Q: An arginine on a helix marks this site on the target, a PTS EIIA type-2 domain-containing protein from Lacticaseibacillus. The binder is a nanobody, numbered sequentially along its chain.

Target: MFALLKKQVLVNVELKDPSELTAIAKVASFAGEKLDLASQTLRSGFLASEASGARIVSGHIALTHASSPDVKKVEVVIVNFDAAIAWGENAQVDTVVGVIVPESADTDAAMQAVLGKLESWKA

Starting nanobody: EVQLVESGGGLVQAGGSLRLSCAASGSIESIDAIGWYRQAPGKQRVVVASITNGGSTVYSNSVKGRFTISRDNAKNTVYLQMNSLKPEDTAVYYCWLFDEDDREYWGQGTQVTVSS

Predicted starting complex, target first:
Amino acid sequence: MFALLKKQVLVNVELKDPSELTAIAKVASFAGEKLDLASQTLRSGFLASEASGARIVSGHIALTHASSPDVKKVEVVIVNFDAAIAWGENAQVDTVVGVIVPESADTDAAMQAVLGKLESWKA
Amino acid sequence: EVQLVESGGGLVQAGGSLRLSCAASGSIESIDAIGWYRQAPGKQRVVVASITNGGSTVYSNSVKGRFTISRDNAKNTVYLQMNSLKPEDTAVYYCWLFDEDDREYWGQGTQVTVSS
């Protein structure tokens, strides 16, 4: 069975006070709007993901995840910022990919599927 | 509208303990989440721990089992109990919070130095 991943994309985002924390909040807010989810729950989940270790893709993309009981399938949001954001101990990113995973799904499998799709989603 | 003041930092030998406090003032009844980031020399701020209004906690892997976040709602204060400190825990520790309107507030930071 092949699941088709869908993505929601927001580009050219300006953060007033750019940081990992403010970028997480923006990603959670965007995902909450698009997917009709509680943004505060997503923000906590993304922060927990970063607490377990930052995941940097292609040197400039942060990949983060949150579990939600309110999604039936893996949902993906991509937020591109207009400036570099310090992420984790040593990275600078301009893009954050938020992966929202159903509580029943395998998070590692979902993250690997999204990694594969990021290669295909490159402009 | 919200001010955060950290205290409790200092110099401690490896294996020792410190307790950080973050006192919040202003319109804090609507605090959504509050926590700690730290910034080691030459590095960027990284998450340490957080606690939500509902009491759910998050810890970075590097501090699990050694650090405990807690809150005292009567005093509008969040604590970070740091046990079994290592030189790698040396950093400026920043308290942060989100309010109900997704506004982020940061304290000015408190230095923790762990000597070997």

How do they meet?

A: The target's Arg43 lies beside Leu21 and Leu47, facing the nanobody's CDR1 and CDR3, while the framework reaches the target loop around Glu89. All structures here are predicted, and every binding outcome is computed from them rather than measured.

Q: The first round makes Tyr59→Thr in the nanobody's CDR2. What happens?

A: It is expected to hurt. Tyr59 only grazes the target's Ala51, yet with threonine the complex cannot be modelled reliably. So faint a contact doesn't explain the loss.

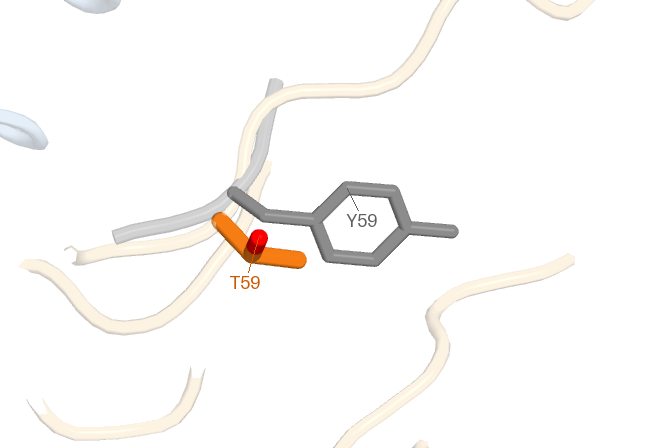
Tyr59→Thr, with no target residue near enough to draw; close-ups show old side chains in gray, new ones in orange and target residues in blue. Throughout, dashed lines are the polar contacts of just the one model drawn; the text follows the consensus of the predictions, so the two can differ.

Q: And Ser56→Thr, also in CDR2?

A: This is a poorer predicted binder. Ser56 has no consistent contact with the target, so it is unclear why threonine leaves the placement uncertain.

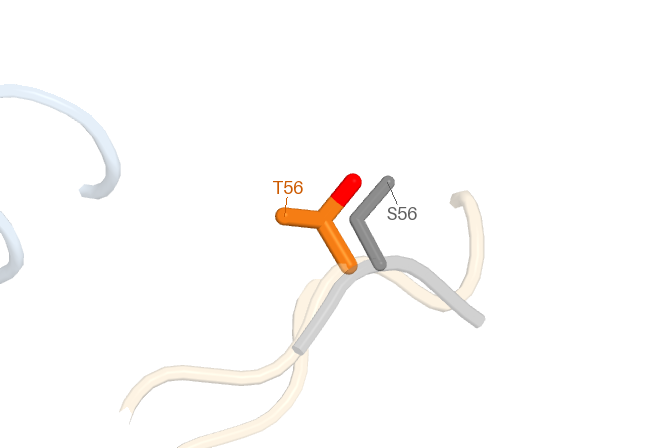
Ser56→Thr, with no target residue within drawing range.

Q: What about Asp32→Asn/Thr52→Ser, in CDR1 and CDR2?

A: The pair is expected to help greatly and becomes the working design. Asn32 still rests against the target's Gln40, but loses aspartate's hydrogen bond to it and the salt bridge to Arg43. Position 52 brushes the target's Ser44 either way. These contacts don't account for the gain, and neither edit can be credited alone.

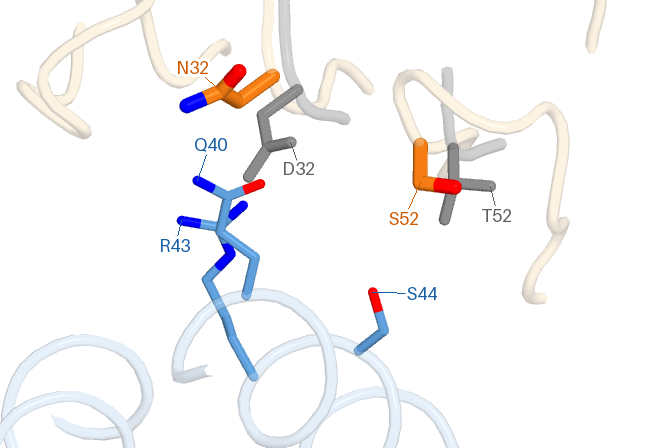
Asp32→Asn/Thr52→Ser with the target's Gln40, Arg43 and Ser44.

Q: How does Phe98→Ile fare in CDR3?

A: It gives a much poorer predicted binder. The ring spans the target's Leu21, Ala25 and Arg43, whereas isoleucine reaches only Leu21. The nanobody's Tyr37 also leaves the target's Leu47, though Asn32 gains a hydrogen bond to Arg43. Hydrophobicity without the ring's breadth seems insufficient.

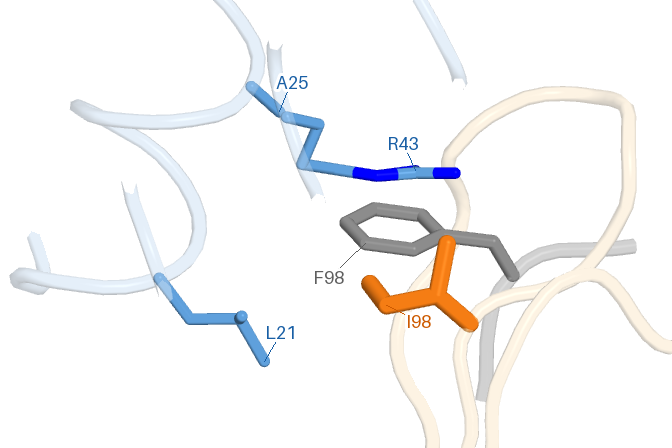
Phe98→Ile with the target's Leu21, Ala25 and Arg43.

Q: What does Ala33→Asp do in CDR1?

A: It is expected to help and is carried forward. Alanine hardly reaches the target's Arg43, while aspartate forms a salt bridge with it. Pairing those opposite charges probably explains the gain.

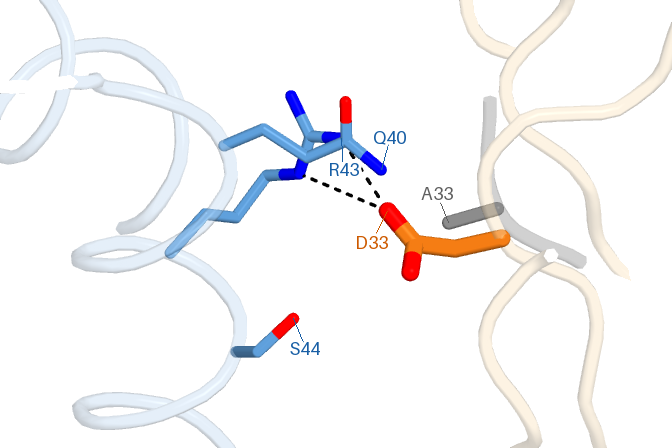
Ala33→Asp with the target's Gln40, Arg43 and Ser44.

Q: And Asn32→Leu/Asp33→Thr?

A: Together they are expected to hurt badly. The working design touches the target's Gln40 and Arg43 through these positions, but the variant finds no dependable arrangement. Removing Asp33's charge is a plausible cause, though leucine may contribute.

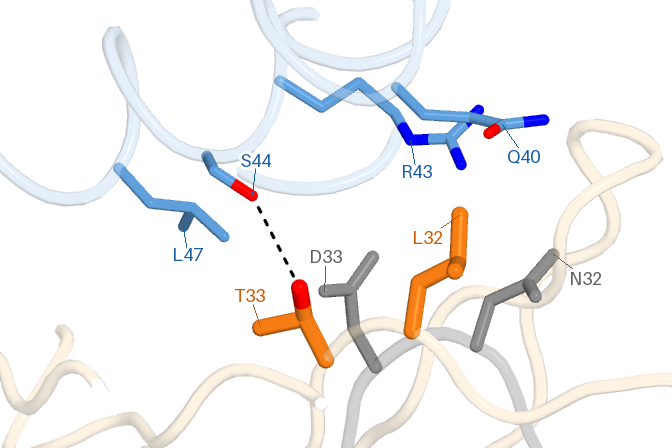
Asn32→Leu/Asp33→Thr with the target's Gln40, Arg43, Ser44 and Leu47.

Q: What comes of Asp102→Trp in CDR3?

A: A far poorer predicted binder. Asp102 also forms a salt bridge with the target's Arg43, and with tryptophan the docking becomes uncertain. Lost charge, added bulk or both could be responsible.

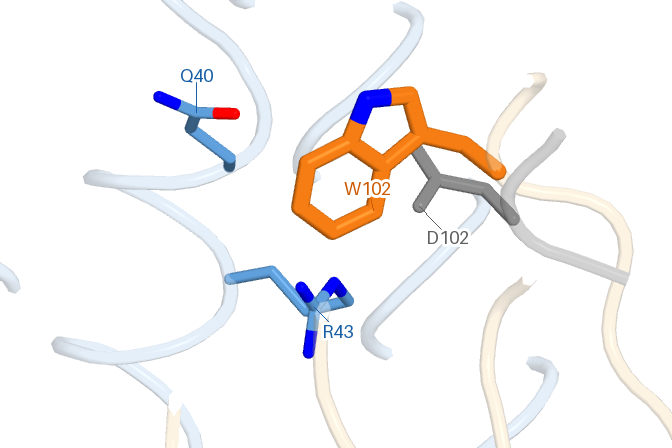
Asp102→Trp with the target's Gln40 and Arg43.

Q: How about Asn32→Phe?

A: That edit is expected to hurt. Phenylalanine lies against the target's Gln40 as asparagine does, while the nanobody's Glu104 loses touch with Leu21. A large ring may fit this polar spot awkwardly.

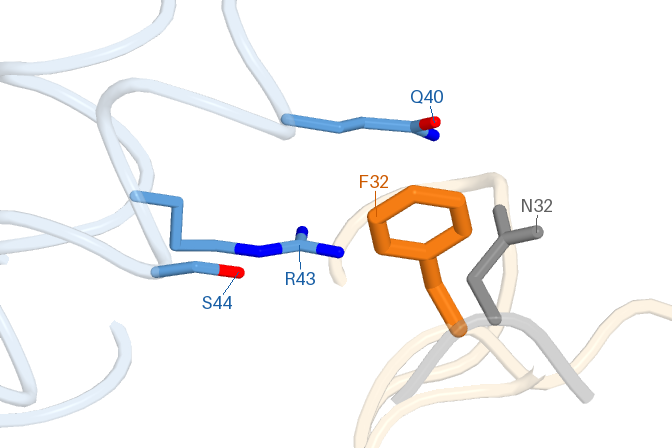
Asn32→Phe with the target's Gln40, Arg43 and Ser44.

Q: What of Val58→Leu/Phe98→Glu, in CDR2 and CDR3?

A: The variant is a much poorer predicted binder. Val58 sits on the target's Ala48 and Phe98 covers the patch around Leu21; with both replaced, no reliable complex emerges. A charge on that hydrophobic patch is probably costly, but the edits aren't separated.

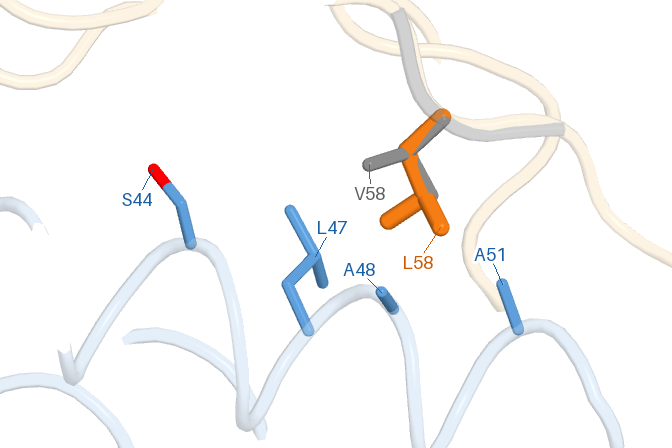
Val58→Leu, overlaid on the earlier design's pose, with the target's Ser44, Leu47, Ala48 and Ala51.

Q: And Asp102→Trp/Glu104→Tyr, both in CDR3?

A: This round is expected to hurt severely. The old side chains meet the target's Arg43, Leu21 and Thr22, while the variant has no trustworthy placement. Trp102 does this by itself, so little can be said about tyrosine.

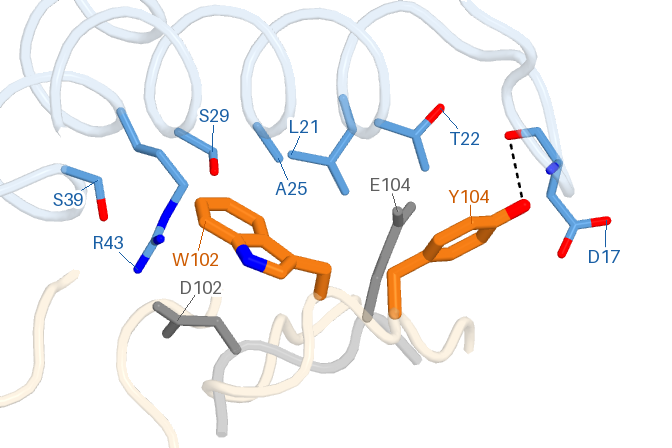
Asp102→Trp/Glu104→Tyr with nearby target residues, including Leu21, Thr22 and Arg43.

Q: What happens with Asp33→Leu?

A: It makes a far poorer predicted binder. The salt bridge to the target's Arg43 gives way to glancing contacts with its Ser44 and Leu47. A new bridge from the nanobody's Lys43 to the target's Glu89 doesn't compensate, suggesting that the charge at 33 matters.

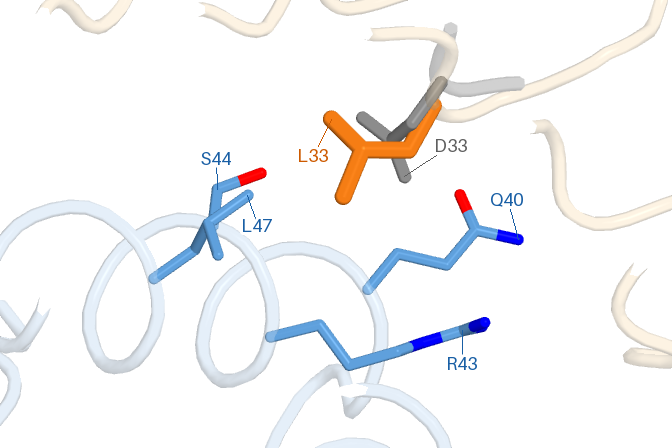
Asp33→Leu with the target's Gln40, Arg43, Ser44 and Leu47.

Q: How does Ser50→Asp/Tyr59→Phe do in CDR2?

A: Expect it to hurt considerably. Asp50 presses on the target's Leu47, which serine only skims, and position 59 still grazes Ala51. The nanobody's Glu104 also slips off Leu21. Putting a carboxylate against leucine may be the problem, although neither edit is isolated.

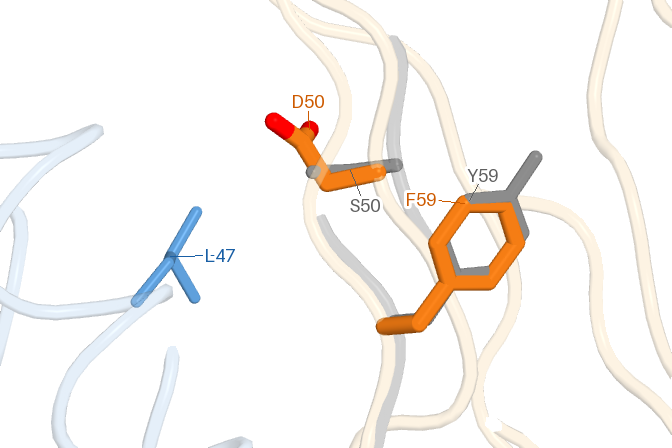
Ser50→Asp/Tyr59→Phe with the target's Leu47.

Q: And Trp96→Ile in CDR3?

A: A much poorer predicted binder results. Tryptophan covers the target's Leu21 and Leu47, but isoleucine keeps only Leu21. The nanobody's Tyr37 loses the target's Glu20 and Leu47, though Val58 picks up the latter, and Asp102 leaves Arg43 for Leu15 and Asp17. The large ring appears to hold its neighbours in position.

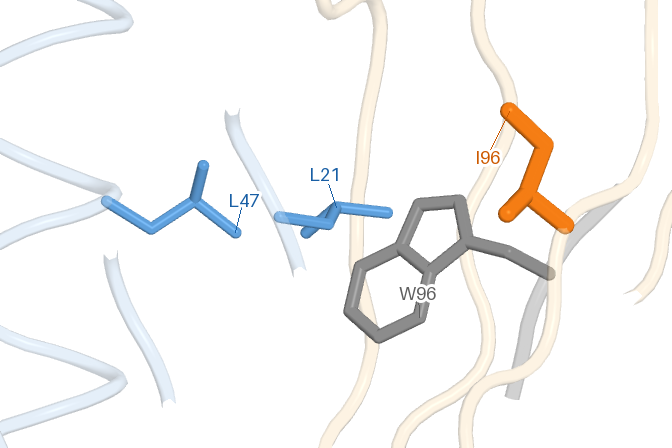
Trp96→Ile with the target's Leu21 and Leu47.

Q: What about Asp33→Gln/Phe98→Val?

A: They are expected to hurt heavily. Gln33 merely brushes the target's Arg43 and Ser44, and Val98 loses Leu21 and Ala25, scarcely reaching Arg43. The nanobody's Glu104 gains a hydrogen bond to the target's Ser19, but losing both charge pairing and ring packing probably outweighs it.

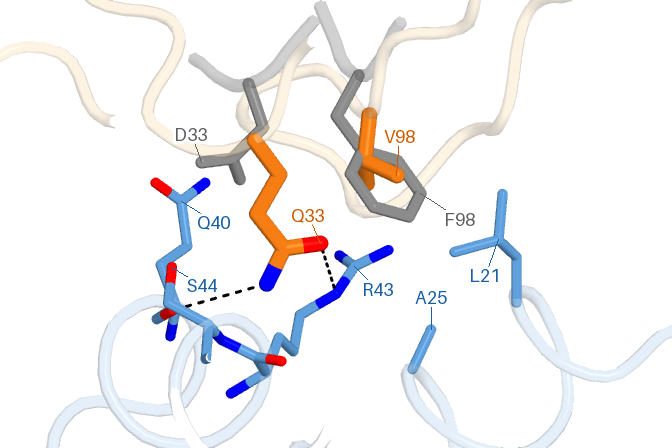
Asp33→Gln/Phe98→Val with the target's Leu21, Ala25, Gln40, Arg43 and Ser44.

Q: What does Glu104→Leu do?

A: It yields a better predicted binder and joins the working design. Both side chains lie against the target's Leu21 and Thr22, so the gain probably comes from covering a largely nonpolar surface without burying a charge.

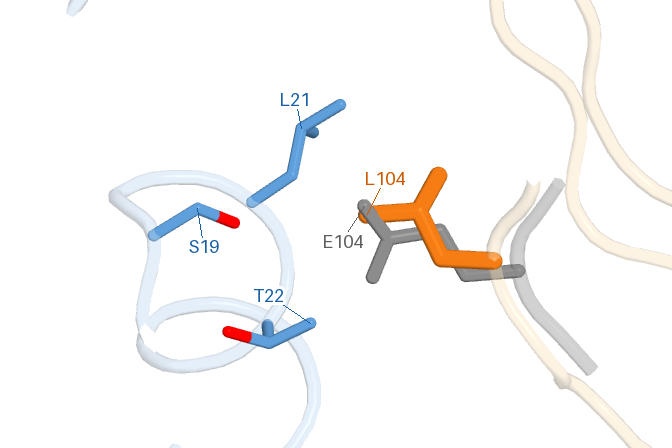
Glu104→Leu with the target's Ser19, Leu21 and Thr22.

Q: And Asn32→Thr?

A: Predicted binding is essentially unchanged, so asparagine stays. Asn32 now only skims the target's Gln40 and Arg43; threonine rests on the former and hydrogen-bonds to the latter, and Asp33 gains a hydrogen bond to the target's Ser44. Lost framework contacts with the target's Glu89 and Ala51 may cancel those gains.

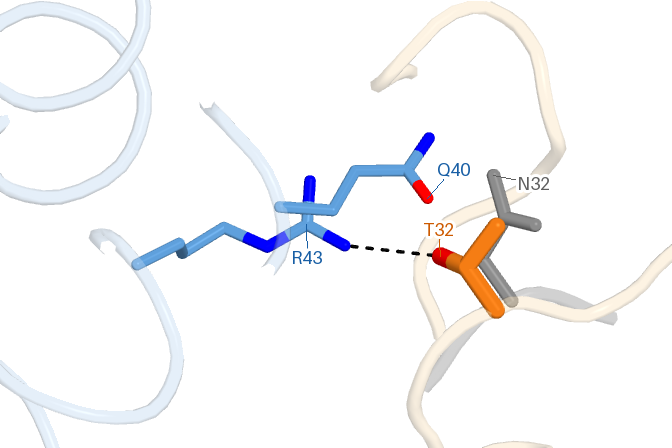
Asn32→Thr with the target's Gln40 and Arg43.

Q: Which design comes out best overall?

A: The one carrying Asp32→Asn/Ala33→Asp/Thr52→Ser/Glu104→Leu, a far better predicted binder than the start, with a confidently modelled interface.

Final nanobody: EVQLVESGGGLVQAGGSLRLSCAASGSIESINDIGWYRQAPGKQRVVVASISNGGSTVYSNSVKGRFTISRDNAKNTVYLQMNSLKPEDTAVYYCWLFDEDDRLYWGQGTQVTVSS

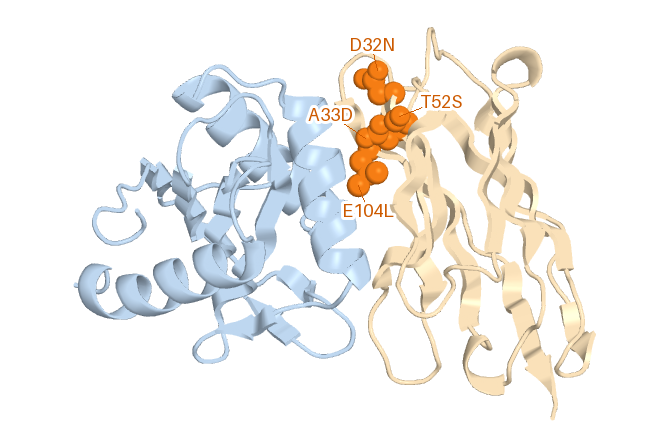
The final complex, with the target pale blue, the nanobody pale orange and side chains that differ from the start as orange spheres.

Q: What does this target want from a binder?

A: The predictions favor aspartates at nanobody positions 33 and 102 to pair with the target's Arg43. They favor broad aromatics, Trp96 and Phe98, over the target's Leu21, Leu47 and Ala25, with nonpolar Leu104 against Leu21 and Thr22. A small, neutral, polar residue suits nanobody position 32.

The framework also carries contacts, though these go untested by edits: Tyr37 meets the target's Glu20 and both leucines, Trp106 its Leu21, and Gln44 its Glu89 loop.

The predictions argue against shrinking the rings at 96 and 98, removing either aspartate, adding bulk at 32 and, more tentatively, placing charges against the target's leucines. Even the nanobody's Ser56 and Tyr59, which have little or no contact with the target, fare better left alone.